# Designing a minibinder for a tRNA methyltransferase

An isoleucine on a loop, between a glutamate and a proline, marks this site on a putative tRNA (cytidine(34)-2'-O)-methyltransferase. Its partner is a helical minibinder of 64 residues. All structures and binding outcomes here are computer predictions, not measurements.

Target sequence: MALHVVLFQPEIPANTGNIARTCAATNTALHLIRPLGFSTDDKMLRRAGLDYWEFVNIHYYDSLDHFFQQNQNGDFYYITKFGKRYYTSYDFSDPSKEIFFIFGRETTGLPKELLAENEDRCLRIPMTENVRALNLSNTAAILVYEALRQQSFHGLS

Starting binder: QRRRDKARLIELMRRHPRALLDLMDNGFDSGSPEEQAVMREVIRIAAKYGFWDEIEAAEERARR

Folding the sequences together gives this model.
Amino acid sequence: MALHVVLFQPEIPANTGNIARTCAATNTALHLIRPLGFSTDDKMLRRAGLDYWEFVNIHYYDSLDHFFQQNQNGDFYYITKFGKRYYTSYDFSDPSKEIFFIFGRETTGLPKELLAENEDRCLRIPMTENVRALNLSNTAAILVYEALRQQSFHGLS
Amino acid sequence: QRRRDKARLIELMRRHPRALLDLMDNGFDSGSPEEQAVMREVIRIAAKYGFWDEIEAAEERARR
């Protein structure tokens, strides 16, 4: 099985560090689309997850177009509060698929034109009206573990 | 200019402690459109200069 987390222009280093920890724990590849709001030597990134960074297969891209060119055969899902479908609505159980969960900037999300072109692949995490969103690292963990749940946590203990 | 931007960053966070905590805890400003714009400016300045220690200090102050 090949799970991929994609962060579009991540802004807050602690979130990226926490996500790297999740990726290390689950053998999930991490894709970072520039510009990043921090350097990889940033104190917050190191504090949150530097000791896990070496265990993650990390890929860097200069743009969304660069990312899609390099990953043409992927199954792409866009995680956004504007999604019309719950994150549980798709079949992630086929271990031969390259499944990509794409997350936007912490402050402004994913480009609106990208979401408009991909409405059927925009997924949301249901939540009460008491909050507008969840921390980016929590949303990534939820999606990765839903896919793993569908695969019965194969390869994990 | 860096020094002036740092002072502005600190002042914005002091004026909007709940919006700052929402951003750090939930990853999205839950306030008014004005508070959302302020938090985007906070992140822009922090990213430009690497003022993440200043963010951490302001977060600690806001939680007291």

That isoleucine, target Ile12, initially meets binder Met24, Ile43 and Trp52. Each variant is made from the running best and compared with it, beginning with the starting binder.

## F28M and I43M

Problem: Binder Phe28 grazes target Glu106, Thr107 and Ala133, while binder Ile43 rests against target Glu11, Ile12 and Thr107. Does the F28M, I43M variant bind more tightly?

Solution: No; predicted binding is weaker, and no reliable pose emerges. Flexible methionines may fit less snugly than a ring and a branched chain.

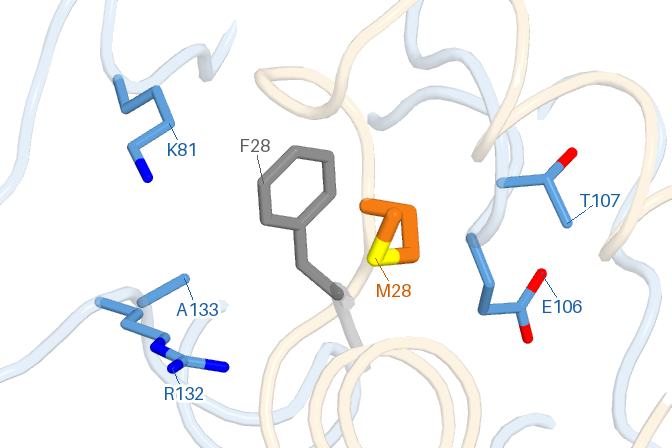
F28M, old side chain gray and new orange, with target residues including Glu106, Thr107 and Ala133 in blue. Dashes in these pictures mark polar contacts in a single prediction; a bond that most other predictions lack is treated as absent in the text.

## L23A, F28Y, I43R and E56N

Problem: Binder Leu23 and Phe28 brush target Thr107, binder Ile43 lies against target Ile12, and binder Glu56 grazes target Arg47. Are L23A, F28Y, I43R and E56N likely to strengthen binding?

Solution: No, they are predicted to weaken it. The pose is uncertain, but a charged arginine beside nonpolar target Ile12 could be costly.

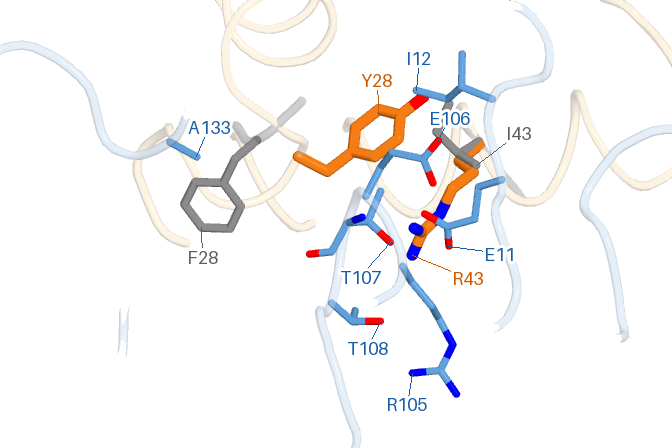
F28Y and I43R, overlaid on the earlier pose, with target Glu11, Ile12, Glu106 and Thr107.

## L23Y, I43L, A47T and W52F

Problem: Binder Leu23 skims target Thr107, binder Ala47 sits against target Gly37, and binder Ile43 and Trp52 share target Ile12. Which direction does binding move with L23Y, I43L, A47T and W52F?

Solution: Downward, in the prediction. No clear pose results; even conservative substitutions may spoil a close fit.

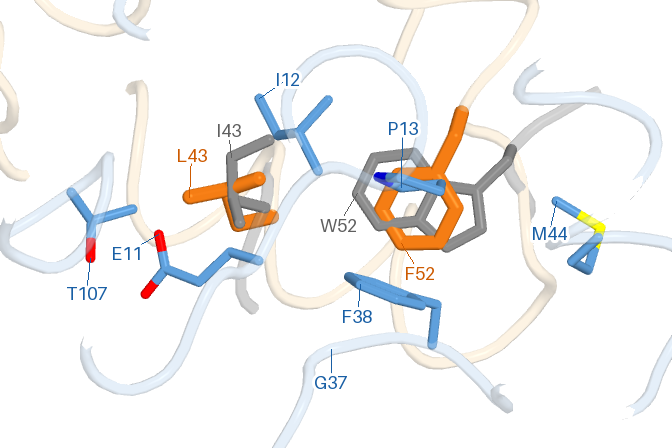
W52F and I43L with target Glu11, Ile12, Pro13 and Met44.

## G27M, Q36L, A47T and D53E

Problem: Binder Gly27 grazes target Glu106 and Asn135, and binder Gln36 brushes target Arg132. Binder Ala47 meets target Gly37, while binder Asp53 lacks a steady partner. What are G27M, Q36L, A47T and D53E likely to do to binding?

Solution: They are expected to diminish it. Placement is unreliable, but larger residues at binder positions 27 and 47 may cause crowding.

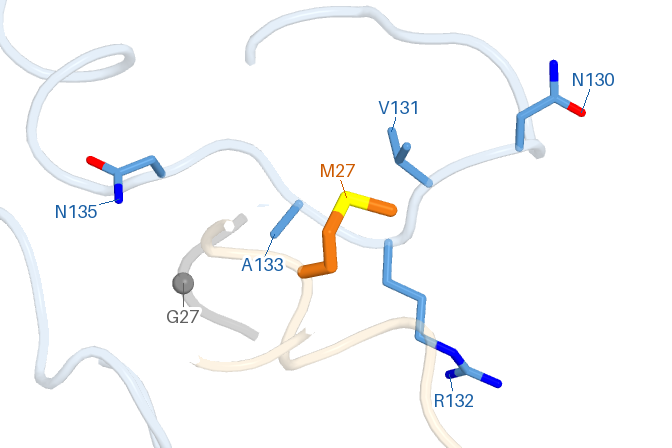
G27M, overlaid on the earlier pose, with target Arg132, Ala133 and Asn135.

## D25E, D29N, Q36A and D53E

Problem: Binder Asp25 skims target Asn135, binder Asp29 and Gln36 brush target Arg132, and binder Asp53 makes no lasting contact. With D25E, D29N, Q36A and D53E swapped in, does the binder hold on differently?

Solution: Yes, it is predicted to lose hold, with no dependable pose. Removing a negative charge near target Arg132 may contribute.

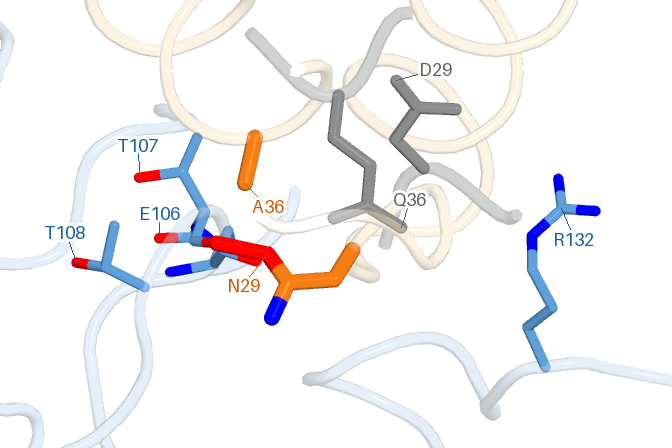
D29N and Q36A with target Glu106, Thr107, Thr108 and Arg132.

## S30R and E56Q

Problem: Binder Ser30 and Glu56 lightly touch target Arg132 and Arg47, respectively. Does the S30R, E56Q variant bind more tightly?

Solution: No; computed binding is weaker. The geometry is unresolved, but both mutations make the binder more positive near target arginines, which is plausibly unfavorable.

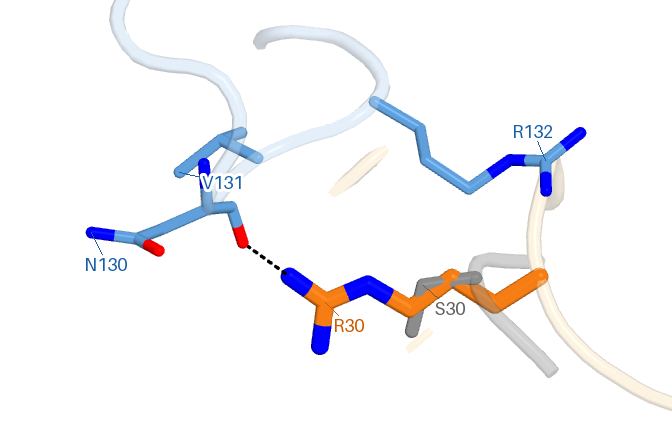
S30R with target Asn130, Val131 and Arg132.

## I43M and E56F

Problem: Binder Ile43 nestles against target Glu11, Ile12 and Thr107, and binder Glu56 just reaches target Arg47. Are I43M and E56F likely to strengthen binding?

Solution: No, modelled binding weakens, and the pose is doubtful. Losing either the branched side chain or the acid could be responsible.

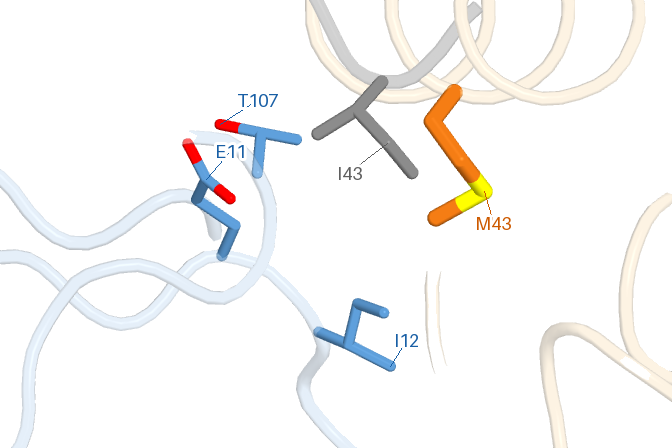
I43M with target Glu11, Ile12 and Thr107.

## N26S, F28E, W52R and E56M

Problem: Binder Asn26, Phe28 and Glu56 graze target Asn135, Glu106 and Arg47, respectively. Binder Trp52 covers target Glu11, Ile12, Pro13 and Met44. Which direction does binding move with N26S, F28E, W52R and E56M?

Solution: Downward, as modelled, without a trustworthy pose. Arginine probably suits the tryptophan's largely nonpolar patch poorly, and the new glutamate may repel target Glu106.

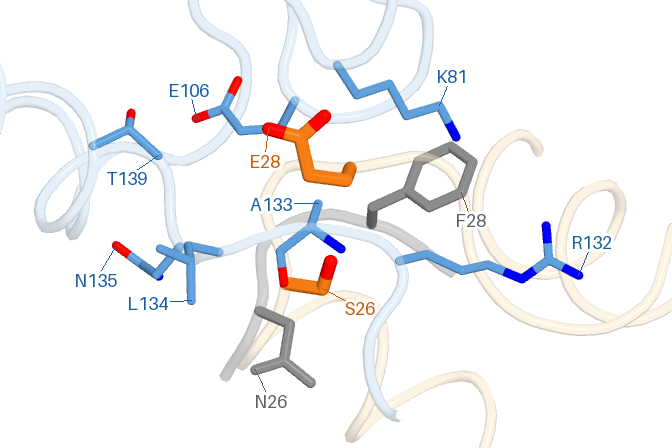
F28E and N26S, overlaid on the earlier pose, with target Lys81, Glu106, Ala133 and Asn135.

## F28I and I43M

Problem: Binder Phe28 skims target Glu106, Thr107 and Ala133, and binder Ile43 leans on target Ile12. What are F28I and I43M likely to do to binding?

Solution: Diminish it, by prediction, leaving the pose unsettled. Every variant containing I43M has fared worse, which suggests that isoleucine's shape matters, although none tests it alone.

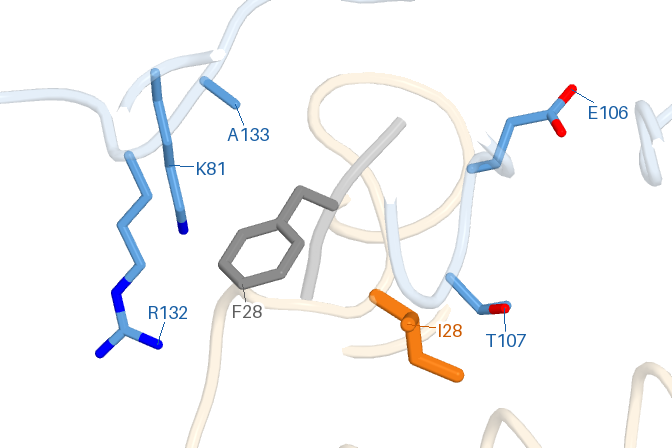
F28I with target Glu106, Thr107 and Ala133.

## D25E, N26Y, F28W and Q36N

Problem: Binder Asp25 and Asn26 brush target Asn135, binder Phe28 grazes target Glu106, and binder Gln36 skims target Arg132. With D25E, N26Y, F28W and Q36N, does the binder hold on differently?

Solution: Not really; predicted binding is about the same, so the starting binder remains the running best. Binder Tyr26 forms a backbone-to-backbone hydrogen bond with target Asn135. Binder Trp28 forms another with target Glu106 and lies against target Lys81, Glu106 and Gly109. Binder Asn36 has no steady contact. Why the added contacts bring no gain is unclear.

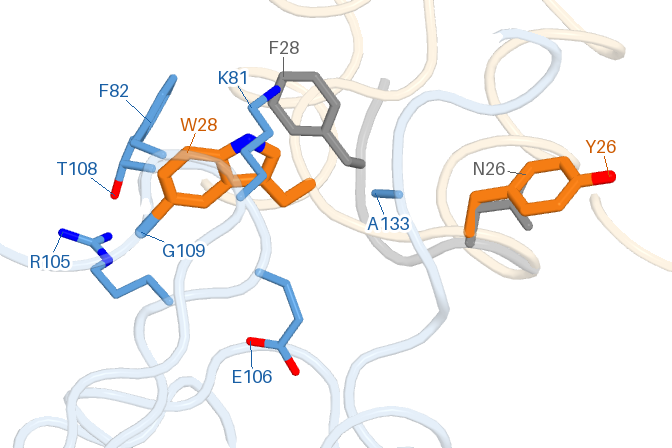
F28W and N26Y with target Lys81, Glu106, Gly109 and Ala133.

## G31L and R61A

Problem: Binder Gly31, in a loop, grazes target Arg132, while binder Arg61, in the fourth helix, has no steady partner. Does the G31L, R61A variant bind more tightly?

Solution: Yes, it is predicted to bind far more tightly and becomes the running best. The backbone of binder Leu31 hydrogen-bonds to target Arg132, while binder Ala61 makes no lasting contact. Binder Phe28 now presses against target Glu106 and Thr107, and binder Asp29 forms a salt bridge with target Lys81, though binder Ile43 loses its packing against target Glu11 and Thr107. Replacing flexible glycine may steady the loop, but neither mutation is tested alone.

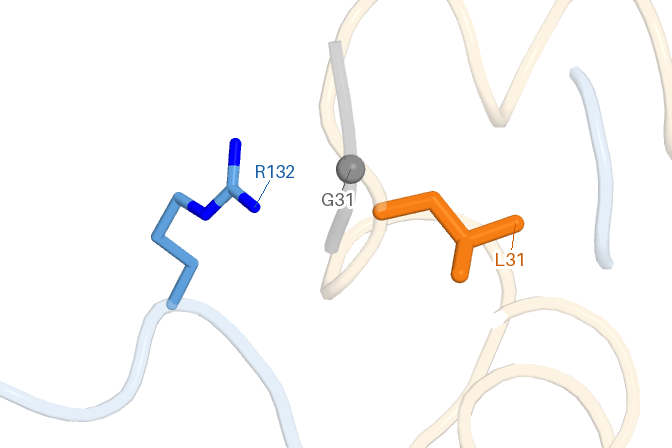
G31L with target Arg132, the old binder overlaid on the new pose.

## D25Q, F28Q, S30W and S32W

Problem: Binder Asp25 and Ser32 brush target Asn135 and Arg132, respectively. Binder Phe28 rests on target Glu106 and Thr107, and binder Ser30's backbone hydrogen-bonds to target Arg132. Are D25Q, F28Q, S30W and S32W likely to strengthen binding?

Solution: No, they are predicted to weaken it greatly, and no credible pose emerges. Losing the phenyl ring while adding two bulky tryptophans may distort the loop.

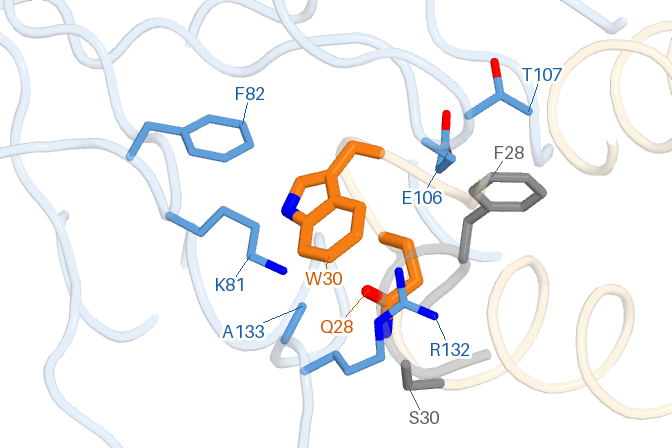
F28Q and S30W with target Lys81, Glu106, Thr107 and Arg132.

## N26R, S30Q, L31Q and E56Q

Problem: Through their backbones, binder Asn26 hydrogen-bonds to target Asn135, and binder Ser30 and Leu31 to target Arg132. Binder Glu56 skims target Arg47. Which direction does binding move with N26R, S30Q, L31Q and E56Q?

Solution: Sharply downward, as computed. Binder Arg26 keeps the backbone bond, binder Gln30 hydrogen-bonds to the backbone of target Asn130 and Arg132, and binder Gln56 hydrogen-bonds to target Arg47. Binder Ile43 regains target Glu11. However, binder Gln31 only grazes target Arg132, and binder Phe28 loses its packing against target Glu106. The new bonds may not compensate for a disturbed loop and added positive charge.

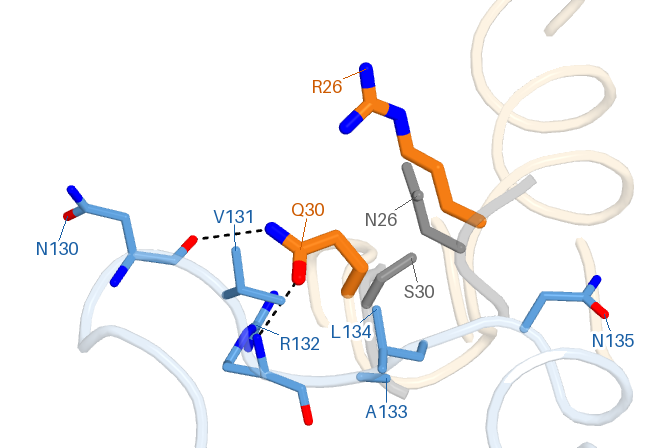
S30Q and N26R with target Asn130, Arg132 and Asn135.

## D29L and W52I

Problem: Binder Asp29 pairs with target Lys81. Binder Trp52 covers target Ile12, Pro13 and Met44 and hydrogen-bonds to target Gly37's backbone. What are D29L and W52I likely to do to binding?

Solution: They are expected to diminish it greatly. The pose is uncertain, but the likely reason is chemical: leucine cannot form a salt bridge, and isoleucine lacks tryptophan's broad ring and its hydrogen-bond donor.

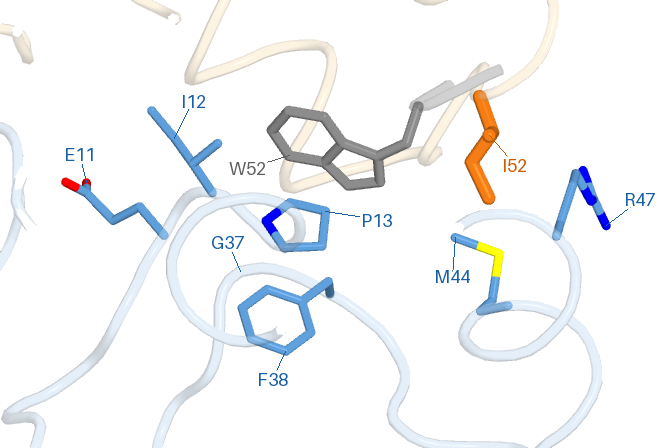
W52I, overlaid on the earlier pose, with target Ile12, Pro13, Gly37 and Met44.

## F28R and W52V

Problem: Binder Phe28 lies against target Glu106 and Thr107, and binder Trp52 against target Ile12, Pro13 and Met44. With F28R and W52V swapped in, does the binder hold on differently?

Solution: Yes, its predicted hold is far weaker, with no settled pose. Two aromatic rings disappear together, and valine is probably too small to span the tryptophan's patch.

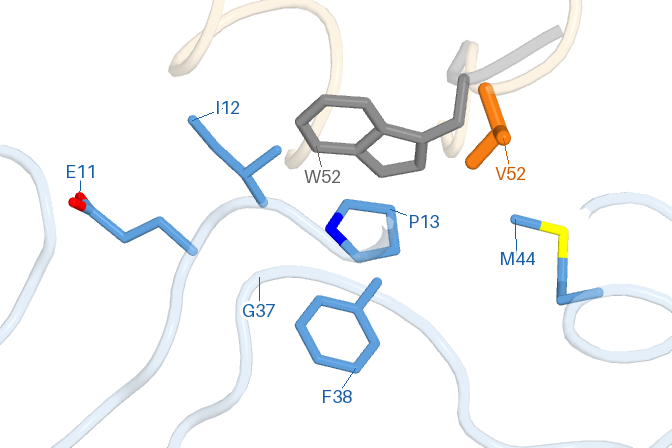
W52V, overlaid on the earlier pose, with target Ile12, Pro13, Gly37 and Met44.

## I10R, A47G, E54D and I55V

Problem: Binder Ala47, in the third helix, sits against target Gly37. Binder Ile10, in the first helix, and Glu54 and Ile55, in the fourth, lack steady target contacts. Does the I10R, A47G, E54D, I55V variant bind more tightly?

Solution: Yes, predicted binding is tighter, and this becomes the running best. Binder Val55 now rests on target Met44, binder Ile43 regains target Glu11, and binder Gly47 only brushes target Gly37. Binder Arg10 and Asp54 find no steady partners, and binder Ser30 and Leu31 lose their backbone bonds to target Arg132. Smaller side chains may let the helices settle differently, though no single mutation can be credited.

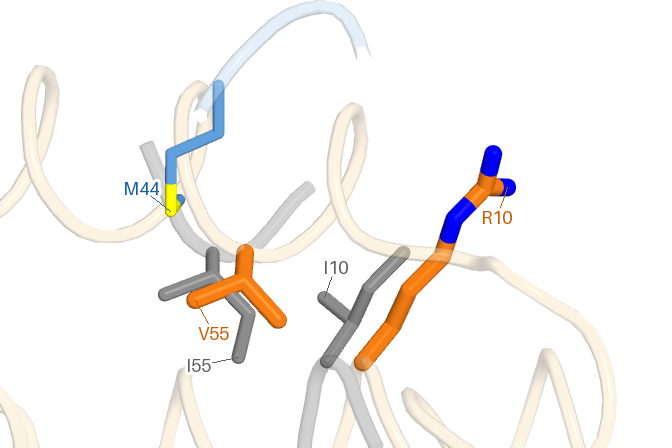
I55V and I10R with target Met44.

## The resulting design

The overall best carries I10R, G31L, A47G, E54D, I55V and R61A, and is predicted to bind far better than the start, with a confidently modelled interface.

Final binder: QRRRDKARLRELMRRHPRALLDLMDNGFDSLSPEEQAVMREVIRIAGKYGFWDDVEAAEEAARR

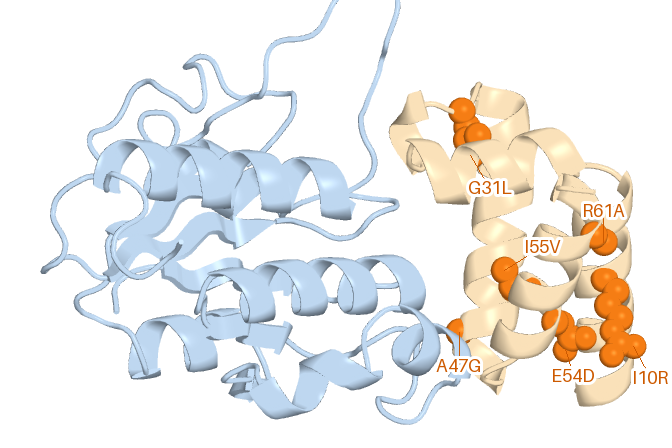
The whole final complex, target pale blue and binder pale orange, with side chains that differ from the start as orange spheres.

## What does this target want from a binder?

The predictions favor nonpolar side chains around target Ile12 and Met44, supplied by binder Leu23, Met24, Ile43, Trp52 and Val55, with the tryptophan also hydrogen-bonding to target Gly37. They favor an aromatic ring at binder position 28, beside target Glu106, and acids at binder positions 29 and 56 for salt bridges with target Lys81 and Arg47. Binder Met24 and Asn26 engage target Asn135 through their backbones. Binder Leu31 and Ala61 together bring the largest predicted gain, although the accompanying bonds to target Arg132 appear dispensable.

Because mutations always come in groups, the warnings are inferences. The predictions disfavor replacing binder Trp52 or Ile43, removing the ring at binder position 28 or the acids at 29 and 56, and enlarging binder Ser30.